Q: The target is a Cro/C1-type HTH DNA-binding domain-containing protein from Sphingomonas.

Target sequence: MTAPLRPLPRLKQLAREINVTVPTLARVIGRSETYFRKRWNADTYLLDLPGEEIETLARFFGVPASELGG

Starting nanobody, numbered sequentially along the chain: QVQLQESGGGLVQAGGSLRLSCVASGRTLSDGLNVWFRQAPGKERKFVAAIIGNELFYAESVKGRFTISRDNAKNTVHLQMNSLKPEDTAVYYCHSFDLKTLDAYWGKGTQVTVSS

Backbone model:
Amino acid sequence: MTAPLRPLPRLKQLAREINVTVPTLARVIGRSETYFRKRWNADTYLLDLPGEEIETLARFFGVPASELGG
Amino acid sequence: QVQLQESGGGLVQAGGSLRLSCVASGRTLSDGLNVWFRQAPGKERKFVAAIIGNELFYAESVKGRFTISRDNAKNTVHLQMNSLKPEDTAVYYCHSFDLKTLDAYWGKGTQVTVSS
């Protein structure tokens, strides 16, 4: 067993490492900036996205989907 | 199908320069996000530089020394590496993400070795 999963902080860490922005990530998953920013700004450690969108972000960053709650 | 091929790696002394190239076939690089990652032996793969549209991004450890660019006529992304240090030693990977198909592509990597 590993440390508790924290998908949203992990996503923010990945985005910070390459300086991609919320508008760009919204484009990656094919959603509006408003849709994605709502999840980005949520007061939670969870990433409230459908599994397909989580998998797409994982593909973009080159990490296993499990790191993002997939 | 889509293939990415890196070239330009090799052995160089500290303070030297190398220019890496990543040539794509089967897909136009200008429409997507293109990233260089590197992986030193026994370590996690780390971000180096990225280009999307006209925006350029760099890891702090390489700012001022490395320059990413894209040559659309040749469907090629370059990484100009100047003032190389031994800690830059790694396999460098080209990564391309297609914003329309959502497919991700990886090259096989090219070794960069910087001797002191």

A: All structures and binding effects here are computed estimates that experiments would have to confirm.

Q: What do I52R and L102F together do to binding?

A: They are predicted to reduce it. In the starting binder, I52 in CDR2 grazes the target's T24, while L102 in CDR3 packs against T56 and hydrogen-bonds to R59 through its backbone. The mutant has no reliable pose, so its contacts are unknown.

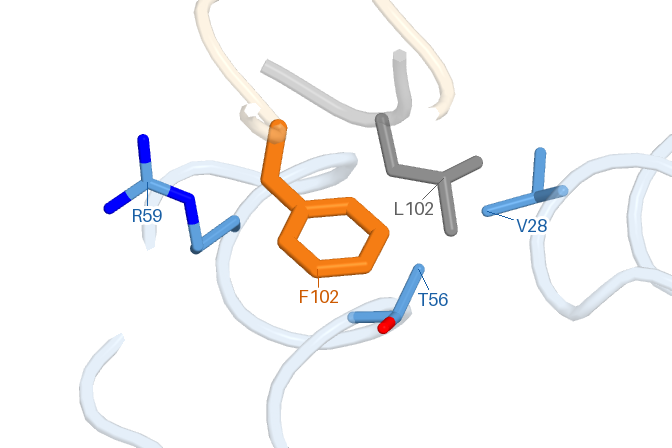
L102F near target V28, T56 and R59, with the old side chain gray, the new one orange and target residues blue. In every panel, a dashed line is a polar contact in that particular model; the text follows the consensus of the predictions, so the two can differ.

Q: How does L33F with F57W rank against the incumbent, the best design so far?

A: Below it in predicted binding. L33 in CDR1 rests on the target's F60, and F57 in CDR2 on its N19. Both swaps add bulk, which might crowd these contacts, but the mutant's placement is uncertain.

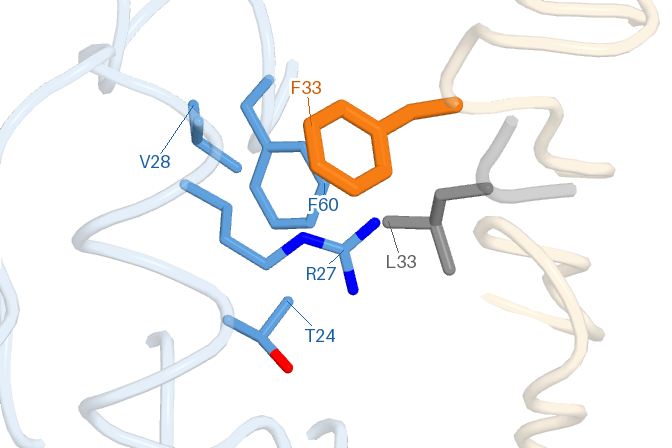
L33F beside target T24, R27, V28 and F60.

Q: With L33Q and I52L, would binding stay the same?

A: No, it is expected to decrease. Glutamine brings a polar amide to the spot facing target F60, and leucine shifts the branching beside T24. No dependable pose shows which matters.

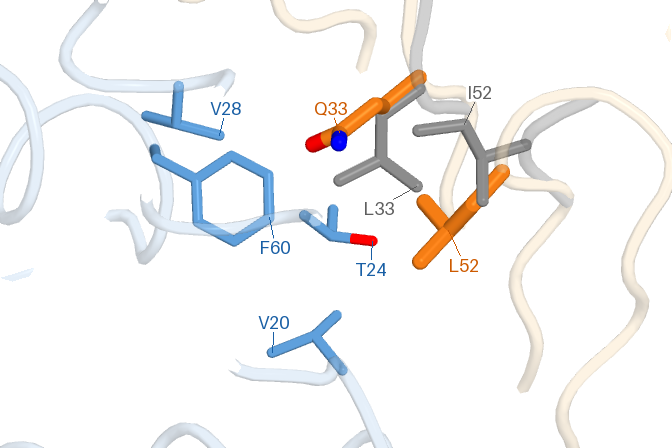
L33Q and I52L overlaid on the earlier pose, near target V20, T24 and F60.

Q: Does L33W with F57M compromise binding?

A: Yes, by prediction. Tryptophan may be too large beside target F60, and methionine removes the ring that lay on N19. Neither idea can be checked, as the complex is unresolved.

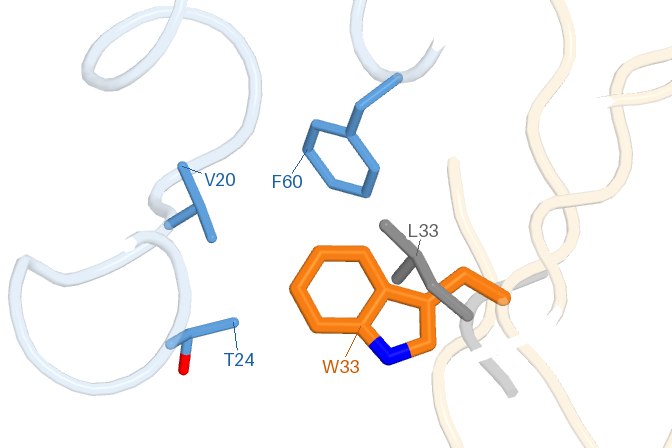
L33W with target V20, T24 and F60.

Q: How would F57M, L99E and L102Y affect complex formation?

A: It is predicted to be disfavoured. L99 in CDR3 brushes the target's R27 and V28. Glutamate could in principle pair with that arginine, but no credible pose emerges, and the contacts with N19 and T56 are altered too.

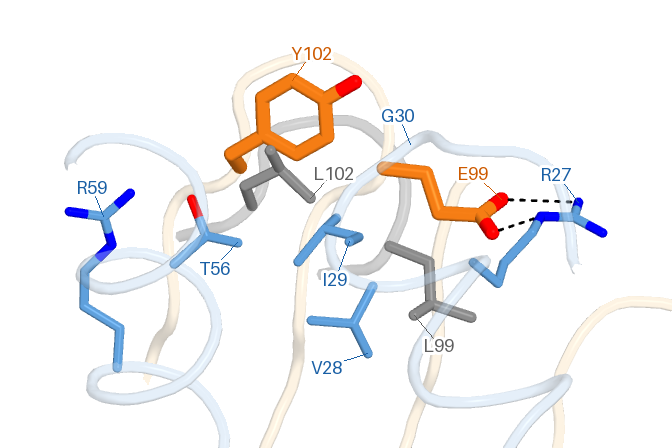
L102Y and L99E near target R27, V28, T56 and R59.

Q: What follows for binding from H95K, F97Y and L102Y?

A: A predicted reduction, with no settled pose. In CDR3, F97 nestles against target V28, R59 and F60, and H95 skims the last two. A hydroxyl may suit that largely nonpolar patch poorly, and lysine could repel R59.

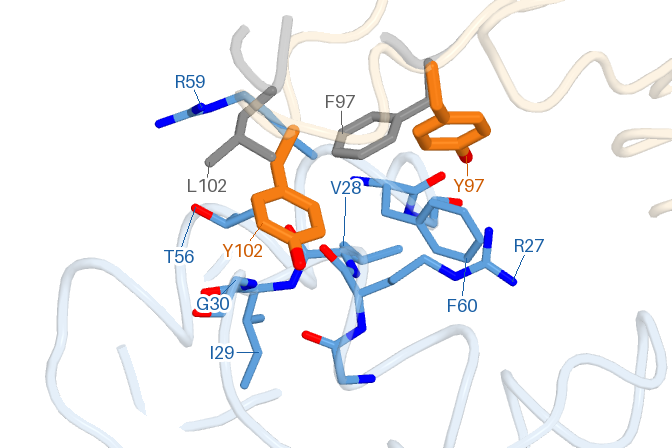
F97Y and L102Y overlaid on the earlier pose, near target V28, T56, R59 and F60.

Q: Where does the Y58R, F97Y and L102F mutant rank?

A: Below the incumbent in modelled binding. Y58 in CDR2 has no lasting target contact, so suspicion falls on the enlarged CDR3 side chains facing the target's F60 and T56. Without a trustworthy pose, that remains an inference.

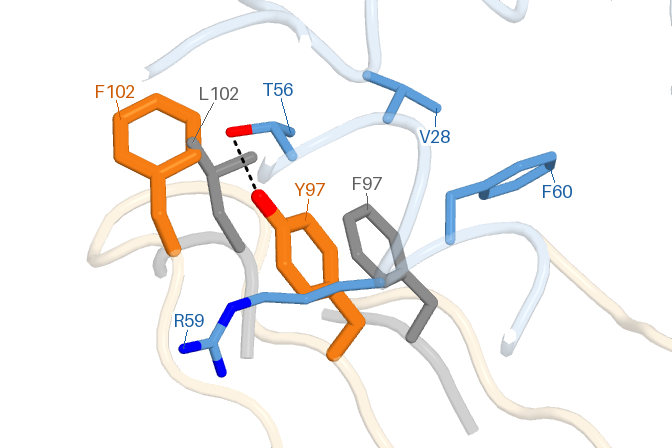
F97Y and L102F beside target V28, T56, R59 and F60.

Q: Would L99F with K100E leave binding as it is?

A: No, computed binding drops. Phenylalanine offers more surface to target R27 and V28, while the second swap reverses a CDR3 charge that makes no steady contact. The mutant cannot be placed reliably, and the old contacts don't explain the loss.

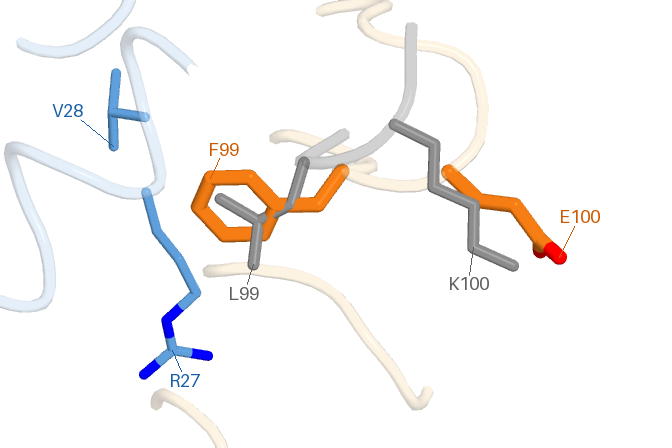
L99F and K100E overlaid on the earlier pose, near target R27 and V28.

Q: Do L33T and F57K harm binding?

A: No, the prediction roughly matches the incumbent, which stays. The hydrophobic residues on target F60 and N19 may therefore be replaceable, although this mutant's pose is also doubtful.

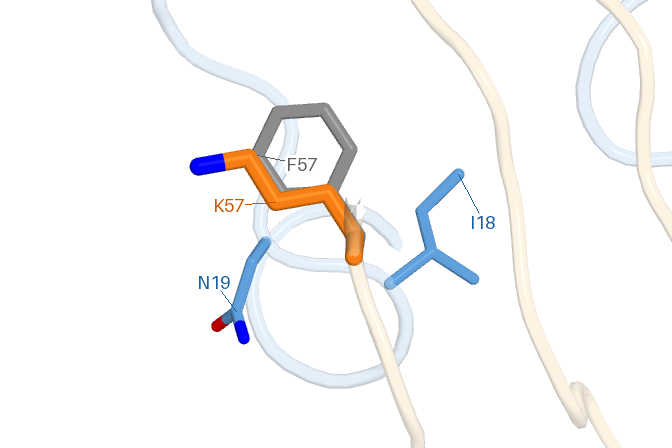
F57K overlaid on the earlier pose, next to target I18 and N19.

Q: What is expected of complex formation with H95Q and F97W?

A: It is predicted to be less favourable. Tryptophan may overfill the phenylalanine's place among target V28, R59 and F60, but the light histidine contact changes as well, and no clear pose separates the two.

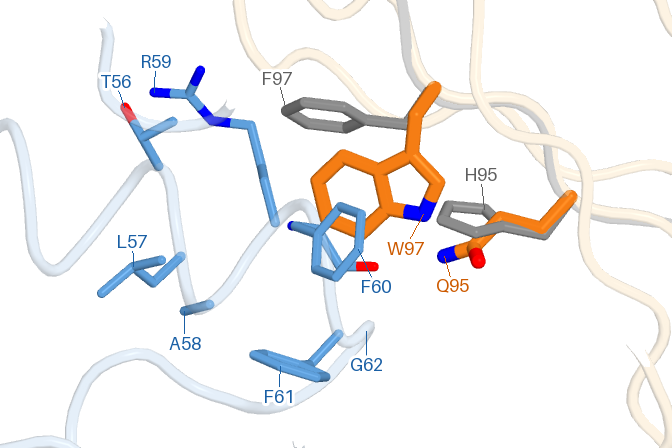
F97W and H95Q overlaid on the earlier pose, near target T56, R59 and F60.

Q: What is the consequence of F97L, L102Y and A104V?

A: Weaker predicted binding. Leucine removes the ring against target F60, tyrosine adds bulk by T56, and valine enlarges a CDR3 alanine lying on R59. Any of these could disturb the fit, and the new arrangement is uncertain.

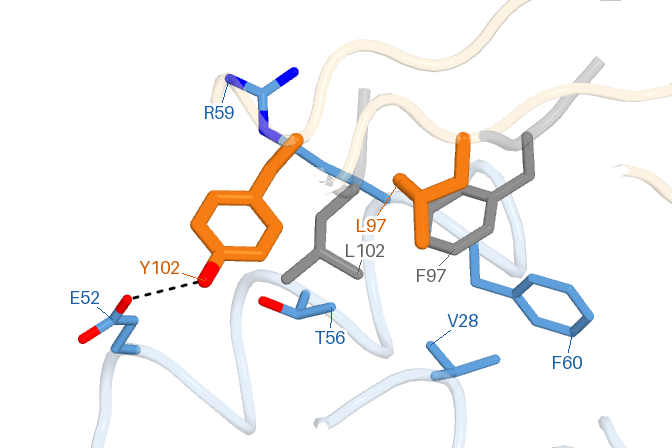
L102Y and F97L with target V28, T56, R59 and F60.

Q: How does T28S with L99F and L102K compare?

A: It ranks higher in predicted binding and becomes the incumbent. F99 now packs against target R27 and V28, which leucine only brushed. K102 gives up the packing on T56 but keeps the backbone hydrogen bond to R59. Binder position 28, in CDR1, has no stable contact either way. The ring plausibly helps by covering valine and the arginine's hydrocarbon stem, though its earlier loss alongside K100E suggests that context matters.

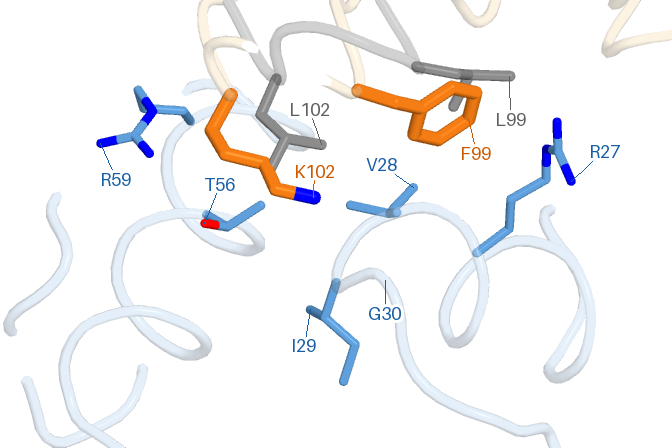
L102K and L99F beside target R27, V28, T56 and R59.

Q: Would binding hold steady with L33M, F99Q and K102Q?

A: No, it is predicted to fall, and the pose becomes unreliable. The binder loses its ring on target R27 and V28, perhaps the main cost, but the side chains near R59 and F60 also change.

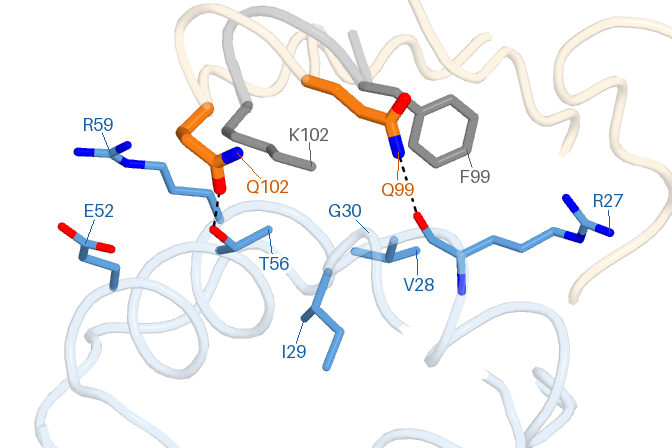
K102Q and F99Q near target R27, V28, T56 and R59.

Q: Is binding compromised by G53E and F57K?

A: No, it is predicted to improve, and both swaps are kept. Glycine 53 in CDR2 had no steady contact, whereas glutamate packs on the target's R27 and forms a salt bridge with it. F57 was only grazing T24 in the incumbent, and K57 lightly touches N19 and T21. The charge pairing is the likelier source of the gain, though it is not isolated.

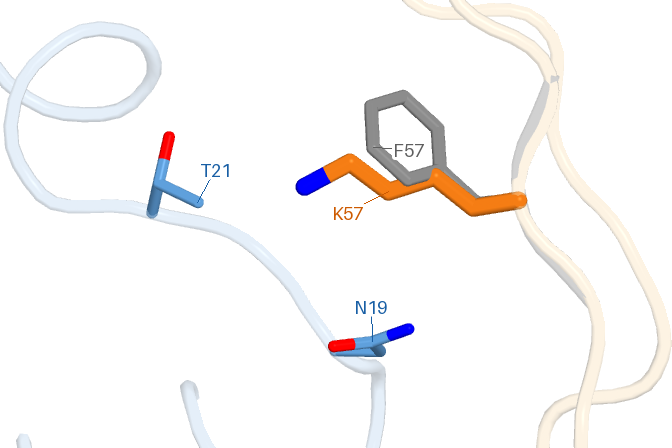
F57K near target N19 and T21, with the old binder overlaid on the new pose.

Q: What would L29V and K102G do to complex formation?

A: They are predicted to disfavour it. In the current incumbent, K102 lies along target V28, I29 and T56. Glycine keeps the backbone hydrogen bond to R59 but loses that packing. Binder position 29, in CDR1, has no steady contact before or after, so the missing lysine side chain is the probable cause.

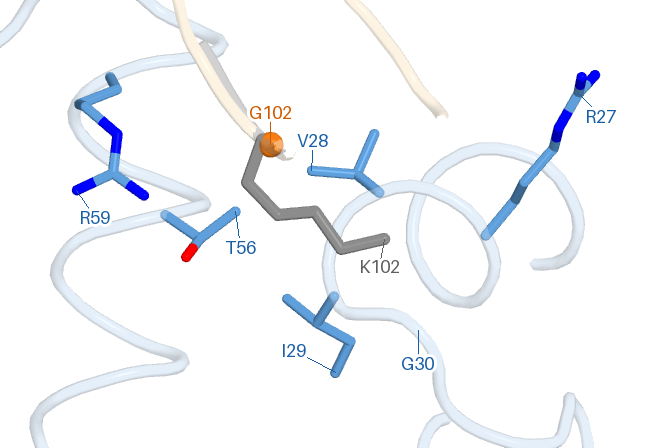
K102G with target V28, I29, T56 and R59.

Q: How does binding respond to F99D and K102N?

A: It drops sharply in the prediction, and no convincing pose remains. Both new residues are short and polar, probably poor substitutes for the ring and long chain that cover the target's V28, even with R27 nearby to attract aspartate.

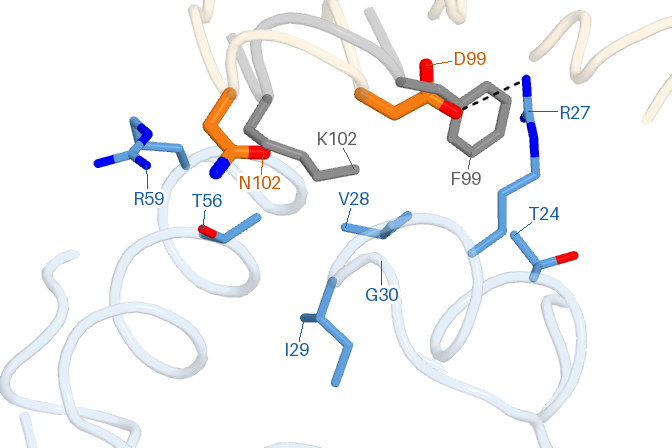
K102N and F99D near target R27, V28, I29 and T56.

Q: Where do D31E and L33S place the binder?

A: Far above the incumbent in predicted binding, so both carry forward. Position 31 in CDR1 makes no steady contact with either residue, and S33 only skims target F60, where leucine packed. The binder's I52 now packs on F60, and its E53 gains packing and a hydrogen bond with T24, while H95 loses a hydrogen bond to the F60 backbone. The smaller serine may let CDR2 settle closer, though D31E could contribute.

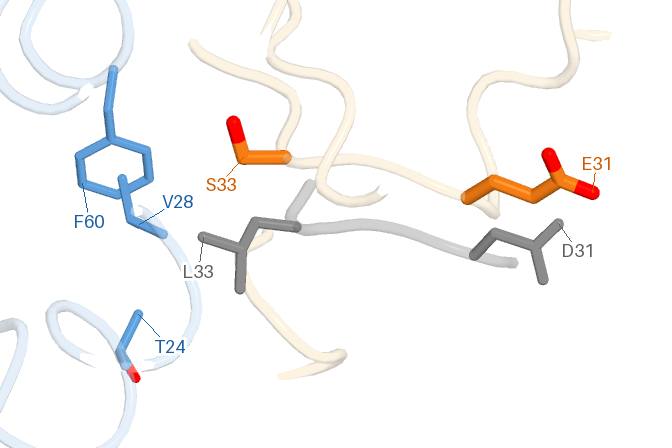
L33S and D31E with target T24, V28 and F60.

Q: Would binding be unchanged by S33G, I52V and F99Q?

A: No, a large decrease is predicted, with no dependable pose. Valine shortens the side chain resting on target V20 and F60, glutamine removes the ring on R27 and V28, and glycine may loosen CDR1. The blame cannot be divided among them.

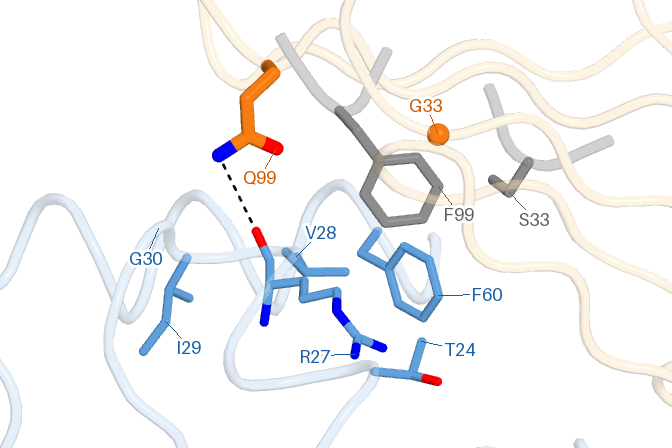
F99Q and S33G near target T24, R27, V28 and F60.

Q: Which design is best overall?

A: The one carrying T28S, D31E, L33S, G53E, F57K, L99F and L102K. It has a confidently modelled interface and far better predicted binding than the start.

Its sequence: QVQLQESGGGLVQAGGSLRLSCVASGRSLSEGSNVWFRQAPGKERKFVAAIIENELKYAESVKGRFTISRDNAKNTVHLQMNSLKPEDTAVYYCHSFDFKTKDAYWGKGTQVTVSS

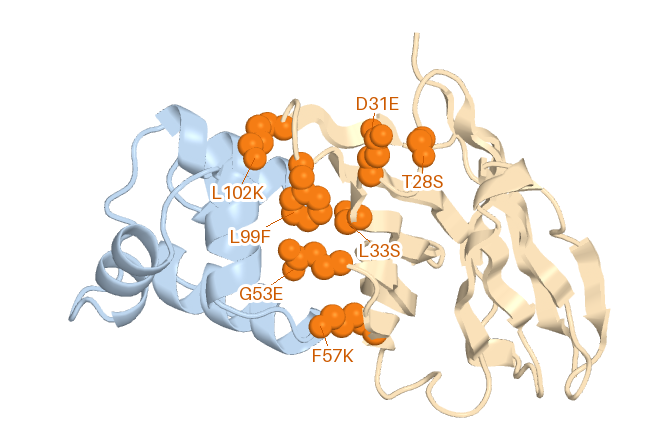
The whole final complex, with the target pale blue, the binder pale orange and side chains differing from the start as orange spheres.

Q: What does this target want from a binder?

A: The predictions favour nonpolar cover for its helical surface around V28 and F60. Binder F97 sits on V28, T56, R59 and F60, F99 on R27 and V28, and I52 on V20 and F60, with a small serine at 33 apparently leaving room.

Around that core they favour an acid at binder 53 for the target's R27 and T24, and a long lysine at 102, which packs on V28 and T56 and hydrogen-bonds to the R27 and V28 backbone. Binder K57, H95 and framework R45 bond to the target backbone at N19, R59 and G62 respectively. The binder's F47 rests on E17 and I18, A104 on R59, and W106 on G62.

The predictions argue against bulky residues at binder 33, replacing F97, polar residues at 99, and aromatic or short residues at 102. Because swaps always came in groups, these preferences are inferences rather than single-residue effects.